Interviewer: The target is the bacterial UPF0235 protein HY564_01710: MKLFITAKPSSKKESVEKIDSAHFVVRVKAPAREGKGNKAVIRALAGYFDVAQSQIEIVSGIASRKKTVRLNVRA

The starting minibinder is: SLRRVARRMKREGKGLRNGEARRIATEELPALILKAAKLPSPDFALSFLAGPFHKARQKFPGDPQVRRFFKRFAREIKRALAGQ

Predicted complex (target, then binder):
Amino acid sequence: MKLFITAKPSSKKESVEKIDSAHFVVRVKAPAREGKGNKAVIRALAGYFDVAQSQIEIVSGIASRKKTVRLNVRA
Amino acid sequence: SLRRVARRMKREGKGLRNGEARRIATEELPALILKAAKLPSPDFALSFLAGPFHKARQKFPGDPQVRRFFKRFAREIKRALAGQ
């Protein structure tokens, strides 16, 4: 399953907001620094969907707030 | 199937000791699962149900019976959708 993520780093509160069936706004406290923000986005989505972090892969937008993520529901 | 999961959740949710969790498990979530069963794909159903289940899992942080119950049924939902 492919998801479109708008990441909001350095947020006061962490949240996952569903915009539509495939589009989510993810707020994380971690800064925009590529490695920290991406790990926090993966962790937040894993909690929201109740899946392992290994089931979530950022497939594009590694250095961008606009990311495409693959969620493997079969793992 | 999702319909079978909804029926099982309603039946087993009657055993929850927390009254608000029991209402969510026997009324609110089974109704949403049945609505999700009418959606055109497993991806839509997962996206529809993820938020309600996430909210339910977080609502009772000090109640291990309730946490185990909603985590188990979230897993059953994912298994039912993966088998389609």

Designer: All structures and binding outcomes here are computational estimates, and none has been measured.

Interviewer: What happens with L46W/G51W on the binder's third helix?

Designer: Leu46 rests against target Met1 and Val73, and Gly51's backbone hydrogen-bonds to target Tyr48. The pair is predicted to be harmful. No reliable bound pose emerges, perhaps because two indole rings crowd the interface.

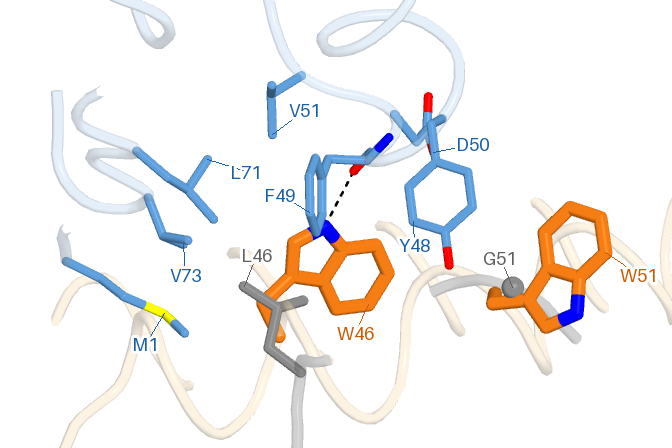
L46W/G51W near target Met1, Tyr48 and Val73, with old side chains gray, new ones orange and target residues blue. In every panel, a dashed line is a polar contact in that particular model; the text goes by what most predictions agree on, which may be fewer bonds.

Interviewer: And F44Q/G51M, on the same helix?

Designer: Phe44 touches target Ser21, while Gly51 bonds to target Tyr48. Predicted affinity decreases, and the binder's placement becomes uncertain. Replacing glycine again is a possible cause, but neither mutation is isolated.

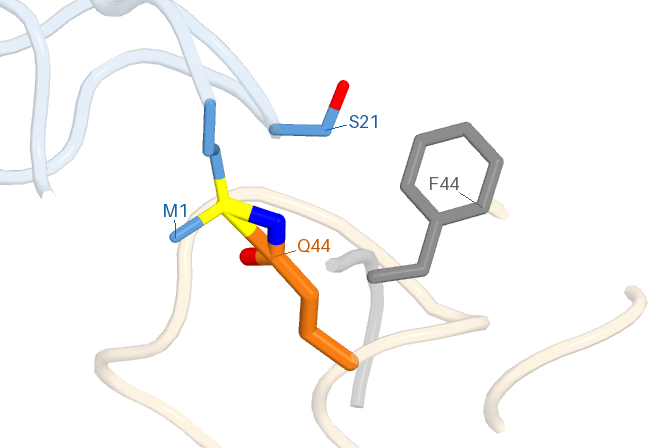
F44Q beside target Met1 and Ser21.

Interviewer: What does A50Y do?

Designer: Ala50 sits against Tyr48 and Phe49 on a target helix. Tyrosine is predicted to be harmful and gives no dependable pose. The space beside those rings probably suits a methyl group better.

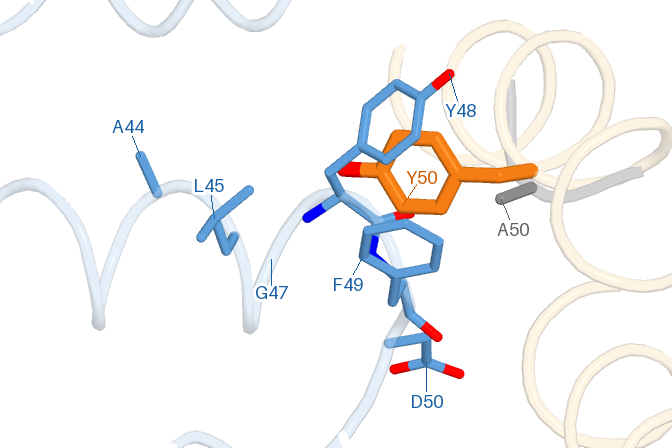
A50Y overlaid on the starting pose, near target Tyr48 and Phe49.

Interviewer: How about S47Y/R57E?

Designer: Ser47 hydrogen-bonds to target Lys18 and Ser21. Arg57 bonds to the backbone of target Gly47 and Tyr48 and touches Asp50. Predicted affinity falls, with no trustworthy pose. Tyrosine may be too large, or glutamate, which cannot donate arginine's hydrogen bonds, may repel target Asp50.

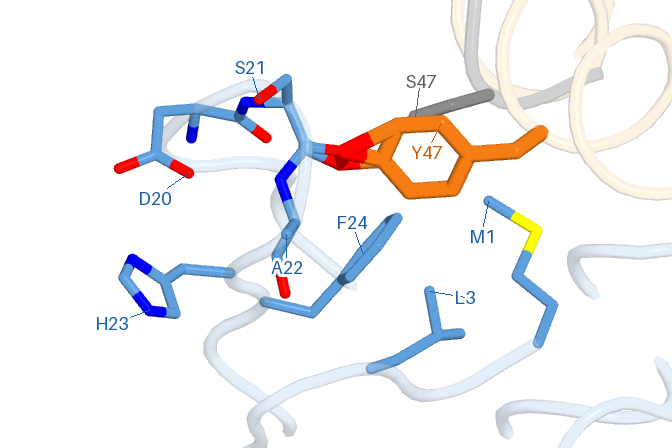
S47Y near target Ser21 and Phe24.

Interviewer: What about G51S alone?

Designer: This replaces the glycine bonded to target Tyr48, and it is predicted to be harmful. The complex is no longer modelled reliably, suggesting that the helix approaches too closely here for even a small side chain.

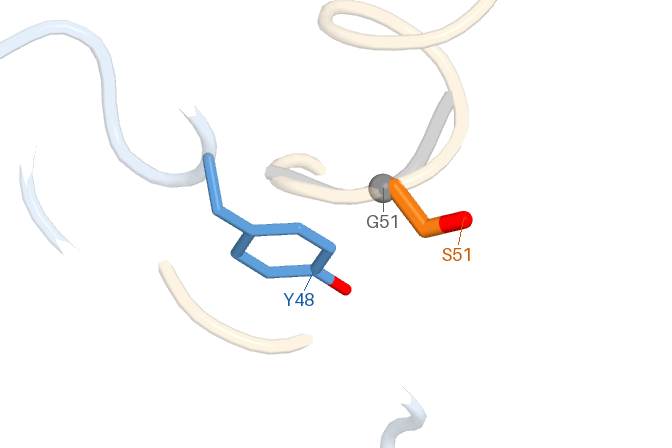
G51S overlaid on the starting pose, beside target Tyr48.

Interviewer: And A50V/K78H?

Designer: Ala50 meets target Tyr48 and Phe49. Lys78, on the binder's fourth helix, forms a salt bridge and hydrogen bond with target Asp50 and touches Val51. Predicted affinity decreases and the pose is uncertain. Valine's branching or the loss of lysine's charge could be responsible.

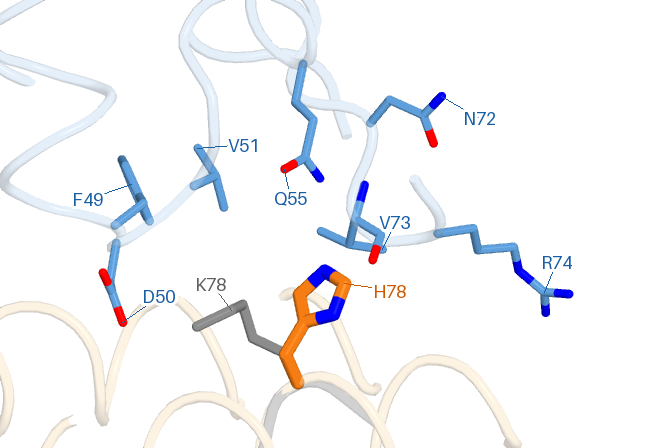
K78H overlaid on the starting pose, near target Asp50 and Val51.

Interviewer: How does D43T/K71H fare?

Designer: Asp43 touches target Met1, and Lys71 pairs with target Asp50. The variant is predicted to be harmless, with no real gain, so the starting design remains the template. Thr43 keeps the methionine contact and His71 hydrogen-bonds to the aspartate. Binder Arg57 gains a salt bridge to it as Lys78 loses one, so the changes may balance.

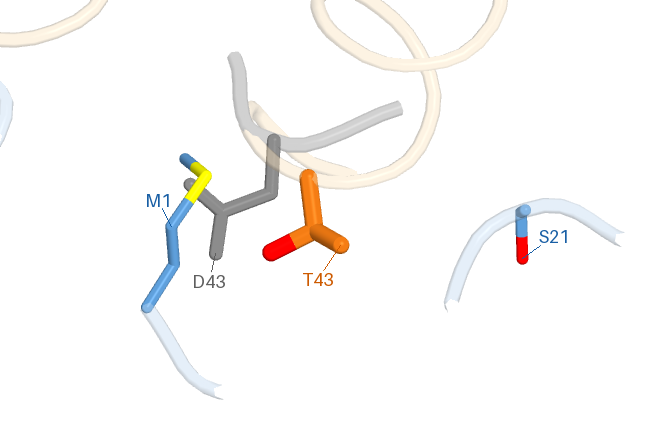
D43T near target Met1 and Ser21.

Interviewer: What of D43I/S47W?

Designer: Asp43 contacts target Met1, and Ser47 bonds to target Lys18 and Ser21. Together the mutations are predicted to be harmful. No convincing pose results, and as with tyrosine, a large ring may not fit at binder position 47.

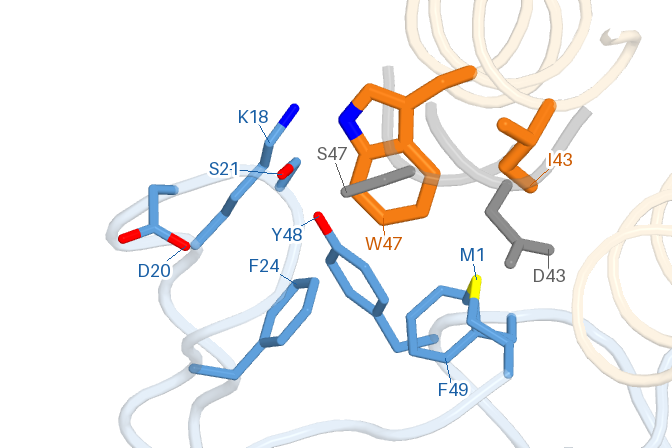
D43I/S47W overlaid on the starting pose, near target Met1, Lys18 and Ser21.

Interviewer: And A82F, on the fourth helix?

Designer: Ala82 only grazes Val73 and Arg74 in the target's terminal loop. Predicted affinity increases greatly, and this becomes the template. Phe82 lies against target Val73, probably burying nonpolar surface that alanine hardly reaches. Binder Leu46 also gains contact with target Phe49, while Ser47 loses its bond to target Lys18.

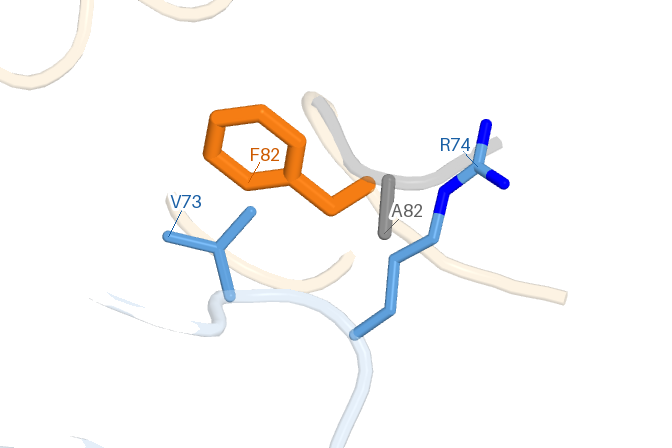
A82F beside target Val73 and Arg74.

Interviewer: What does D43L do on that template?

Designer: It replaces the aspartate against target Met1, and predicted affinity drops sharply. There is no reliable pose. Leucine would ordinarily suit a methionine neighbour, so the contacts do not explain this.

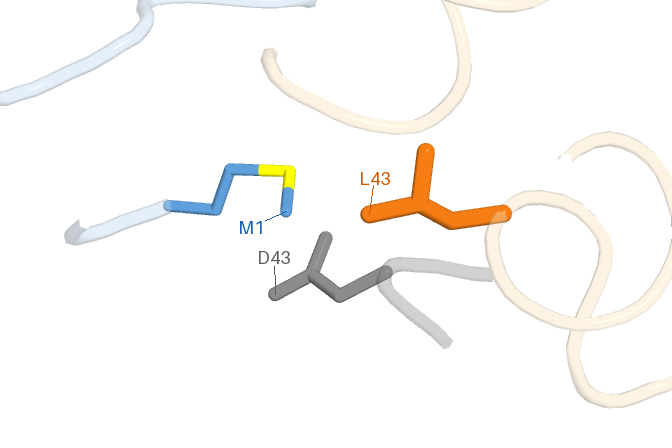
D43L overlaid on the template's pose, beside target Met1.

Interviewer: How about S47M/G51N?

Designer: Ser47 bonds to target Ser21, and Gly51 to target Tyr48. This is predicted to be very harmful. Met47 reaches target Met1, Leu3, Phe24 and Phe49, and Asn51 bonds to target Tyr48. However, binder Phe44, Leu46 and His54 lose their links to target Ser21, Phe49 and Gly47, respectively. The larger side chains may shift the helix.

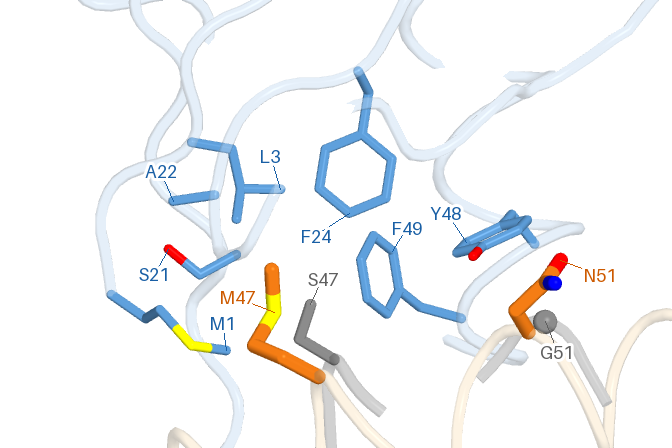
S47M/G51N among target Leu3, Phe24, Tyr48 and Phe49.

Interviewer: And F48Y/A50L?

Designer: Binder Phe48 brushes target Lys18, and Ala50 meets target Tyr48 and Phe49. Predicted affinity decreases steeply, leaving no credible pose. Crowding by leucine would fit the other Ala50 replacements, though F48Y may contribute.

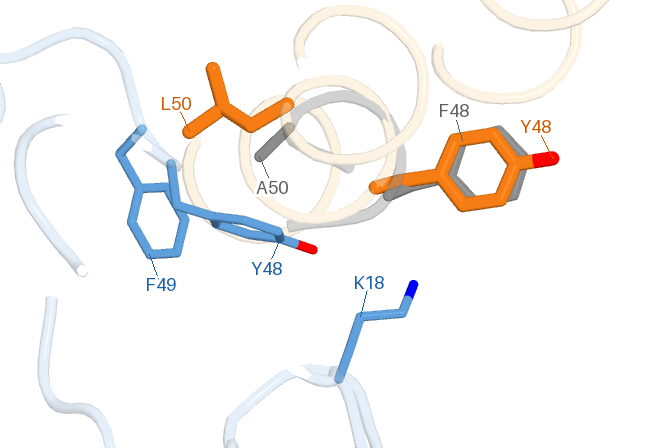
F48Y/A50L overlaid on the template's pose, near target Lys18, Tyr48 and Phe49.

Interviewer: What happens with D43V/R75E?

Designer: Asp43 touches target Met1, and Arg75 just reaches target Asp50. The pair is predicted to be harmful. Val43 keeps the methionine contact, but Glu75 puts a negative charge near the target's aspartate, making repulsion a plausible cause.

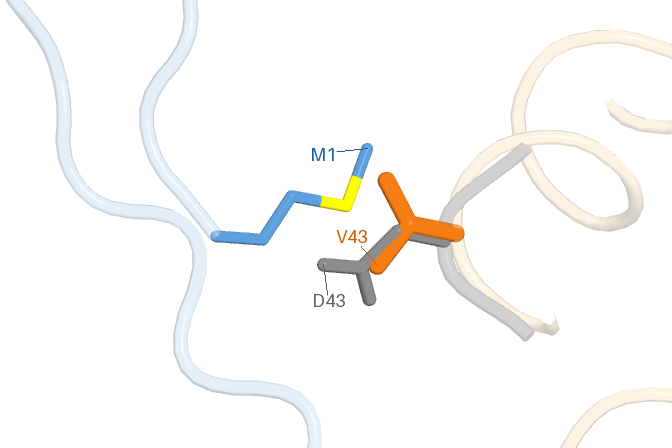
D43V beside target Met1.

Interviewer: What about F44E/S47T?

Designer: Both original residues touch target Ser21, and Ser47 bonds to its backbone. The variant is predicted to be helpful, and both mutations join the template. Glu44 makes little contact, while Thr47 keeps the bond and meets target Phe24 and Phe49. Its extra methyl probably suits those rings, though the two effects are not separated.

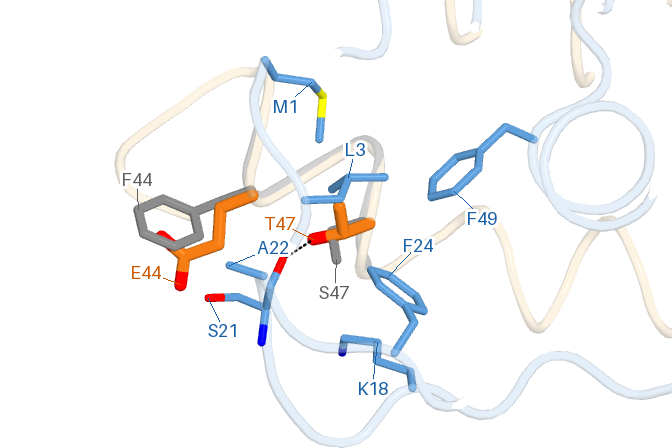
F44E/S47T near target Ser21, Phe24 and Phe49.

Interviewer: And A74R/F82E?

Designer: Ala74 skims target Asp50, and Phe82 rests on target Val73. Predicted affinity decreases greatly. Binder Arg74 bonds to the backbone of target Tyr48 and touches Phe49 and Asp50, but binder Lys71 loses its salt bridge and Glu82 hardly meets the target. Losing the nonpolar contact with Val73 probably matters, given the effect of A82F alone.

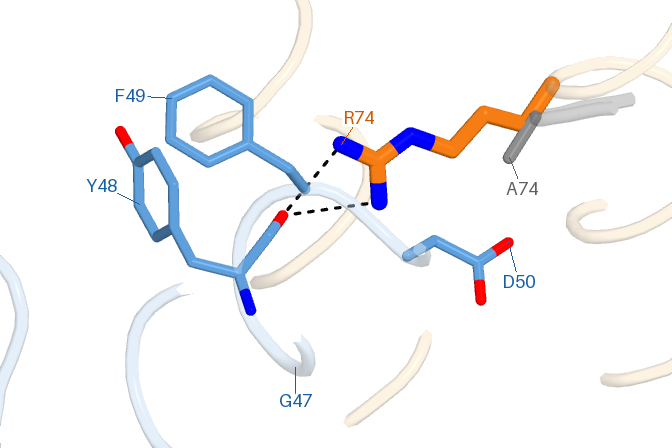
A74R near target Tyr48, Phe49 and Asp50.

Interviewer: How does T47S/F48V fare?

Designer: Thr47 bonds to target Ser21 and touches Phe24 and Phe49, while binder Phe48 grazes target Lys18. The change is predicted to be harmful. Val48 stays peripheral, and Ser47 keeps the bond but loses both aromatic contacts, which supports a role for threonine's methyl.

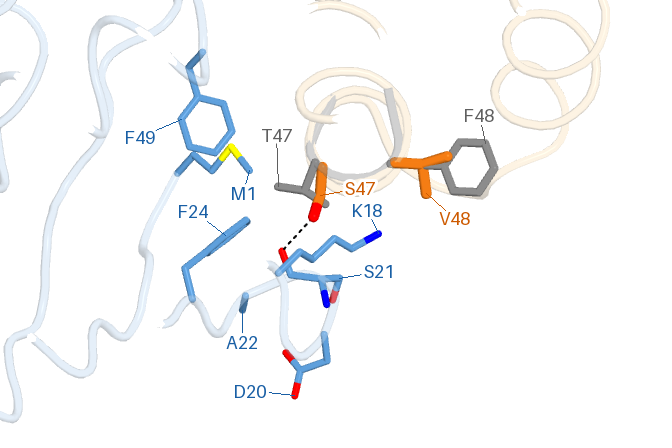
T47S/F48V near target Lys18, Ser21, Phe24 and Phe49.

Interviewer: What does K71H/K78Y do?

Designer: Both lysines form salt bridges with target Asp50, and Lys78 also bonds to the target backbone and touches Val51. Predicted affinity increases, making this the template. His71 hydrogen-bonds to target Asp50, and binder Arg57 supplies a salt bridge. Tyr78 keeps the bond to target Phe49 and spans Val51 and Val73. Since K71H appeared earlier in a neutral pair, the ring's nonpolar contact may be the main benefit, but it is not isolated.

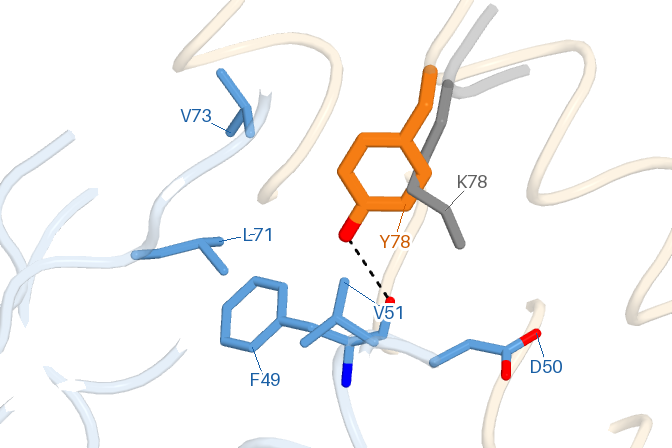
K78Y near target Phe49, Val51 and Val73.

Interviewer: And F82Y/Q84M?

Designer: Phe82 contacts target Val73, and Gln84, at the binder's tip, scarcely reaches target Ala75. Predicted affinity is essentially unchanged, so the template stays. Tyr82 keeps the valine contact, suggesting either ring serves, and Met84 touches target Arg74 without evident benefit.

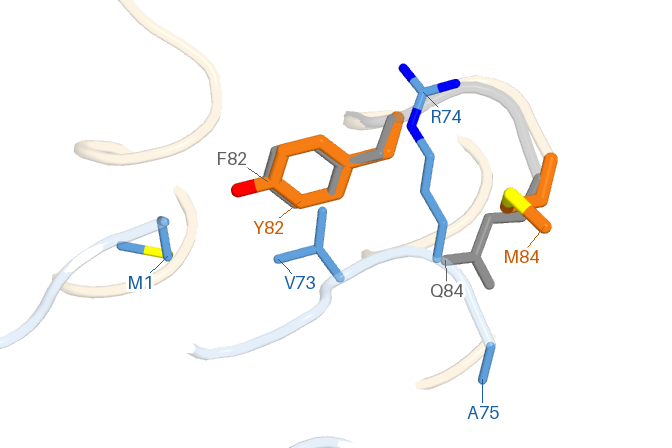
F82Y/Q84M near target Val73, Arg74 and Ala75.

Interviewer: What about L46F/R57A?

Designer: Leu46 lies against target Met1 and Phe49. Arg57 bonds to the backbone of target Gly47 and Tyr48 and pairs with Asp50. The variant is predicted to be strongly harmful and has no dependable pose. Alanine cannot make those polar contacts, and phenylalanine may crowd its neighbours, so either could account for it.

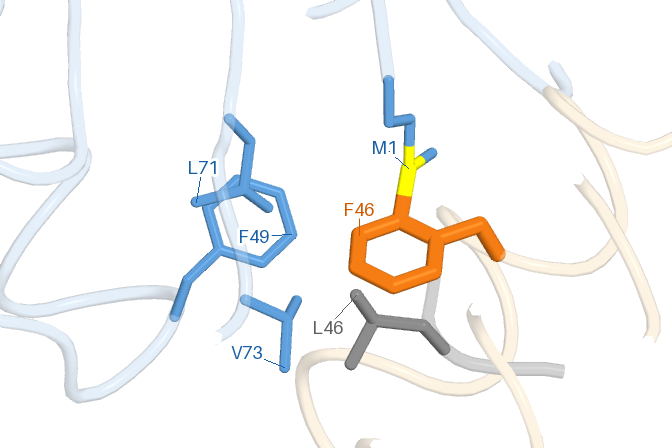
L46F near target Met1 and Phe49.

Interviewer: Which design ranks highest overall?

Designer: The one carrying F44E/S47T/K71H/K78Y/A82F, with a confidently modelled interface and predicted affinity far above the start: SLRRVARRMKREGKGLRNGEARRIATEELPALILKAAKLPSPDEALTFLAGPFHKARQKFPGDPQVRRFFHRFAREIYRALFGQ

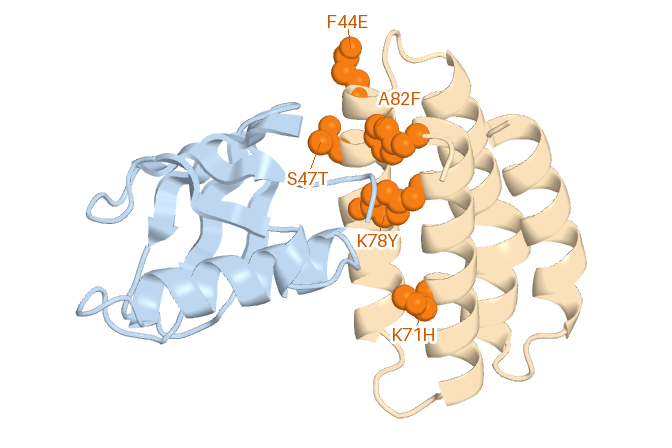
The final complex, with the target pale blue, the binder pale orange and side chains that differ from the start as orange spheres.

Interviewer: What does this target want from a binder?

Designer: On the binder's fourth helix, the predictions favor aromatic rings at 78 and 82, covering target Val51 and Val73, with the clearest evidence at 82. Around target Asp50 they favor hydrogen-bond donors and positive charge, supplied by binder His71 and Arg57.

On the third helix they favor a close fit: leucine at 46, threonine at 47 to combine a hydrogen bond with nonpolar contact, and alanine at 50 and glycine at 51 against target Tyr48, which binder His54 also touches. They argue against enlarging binder positions 50 or 51 and against leucine at 43. From paired mutations only, they also disfavor bulky residues at 46 or 47 and glutamate at 57, 75 or 82.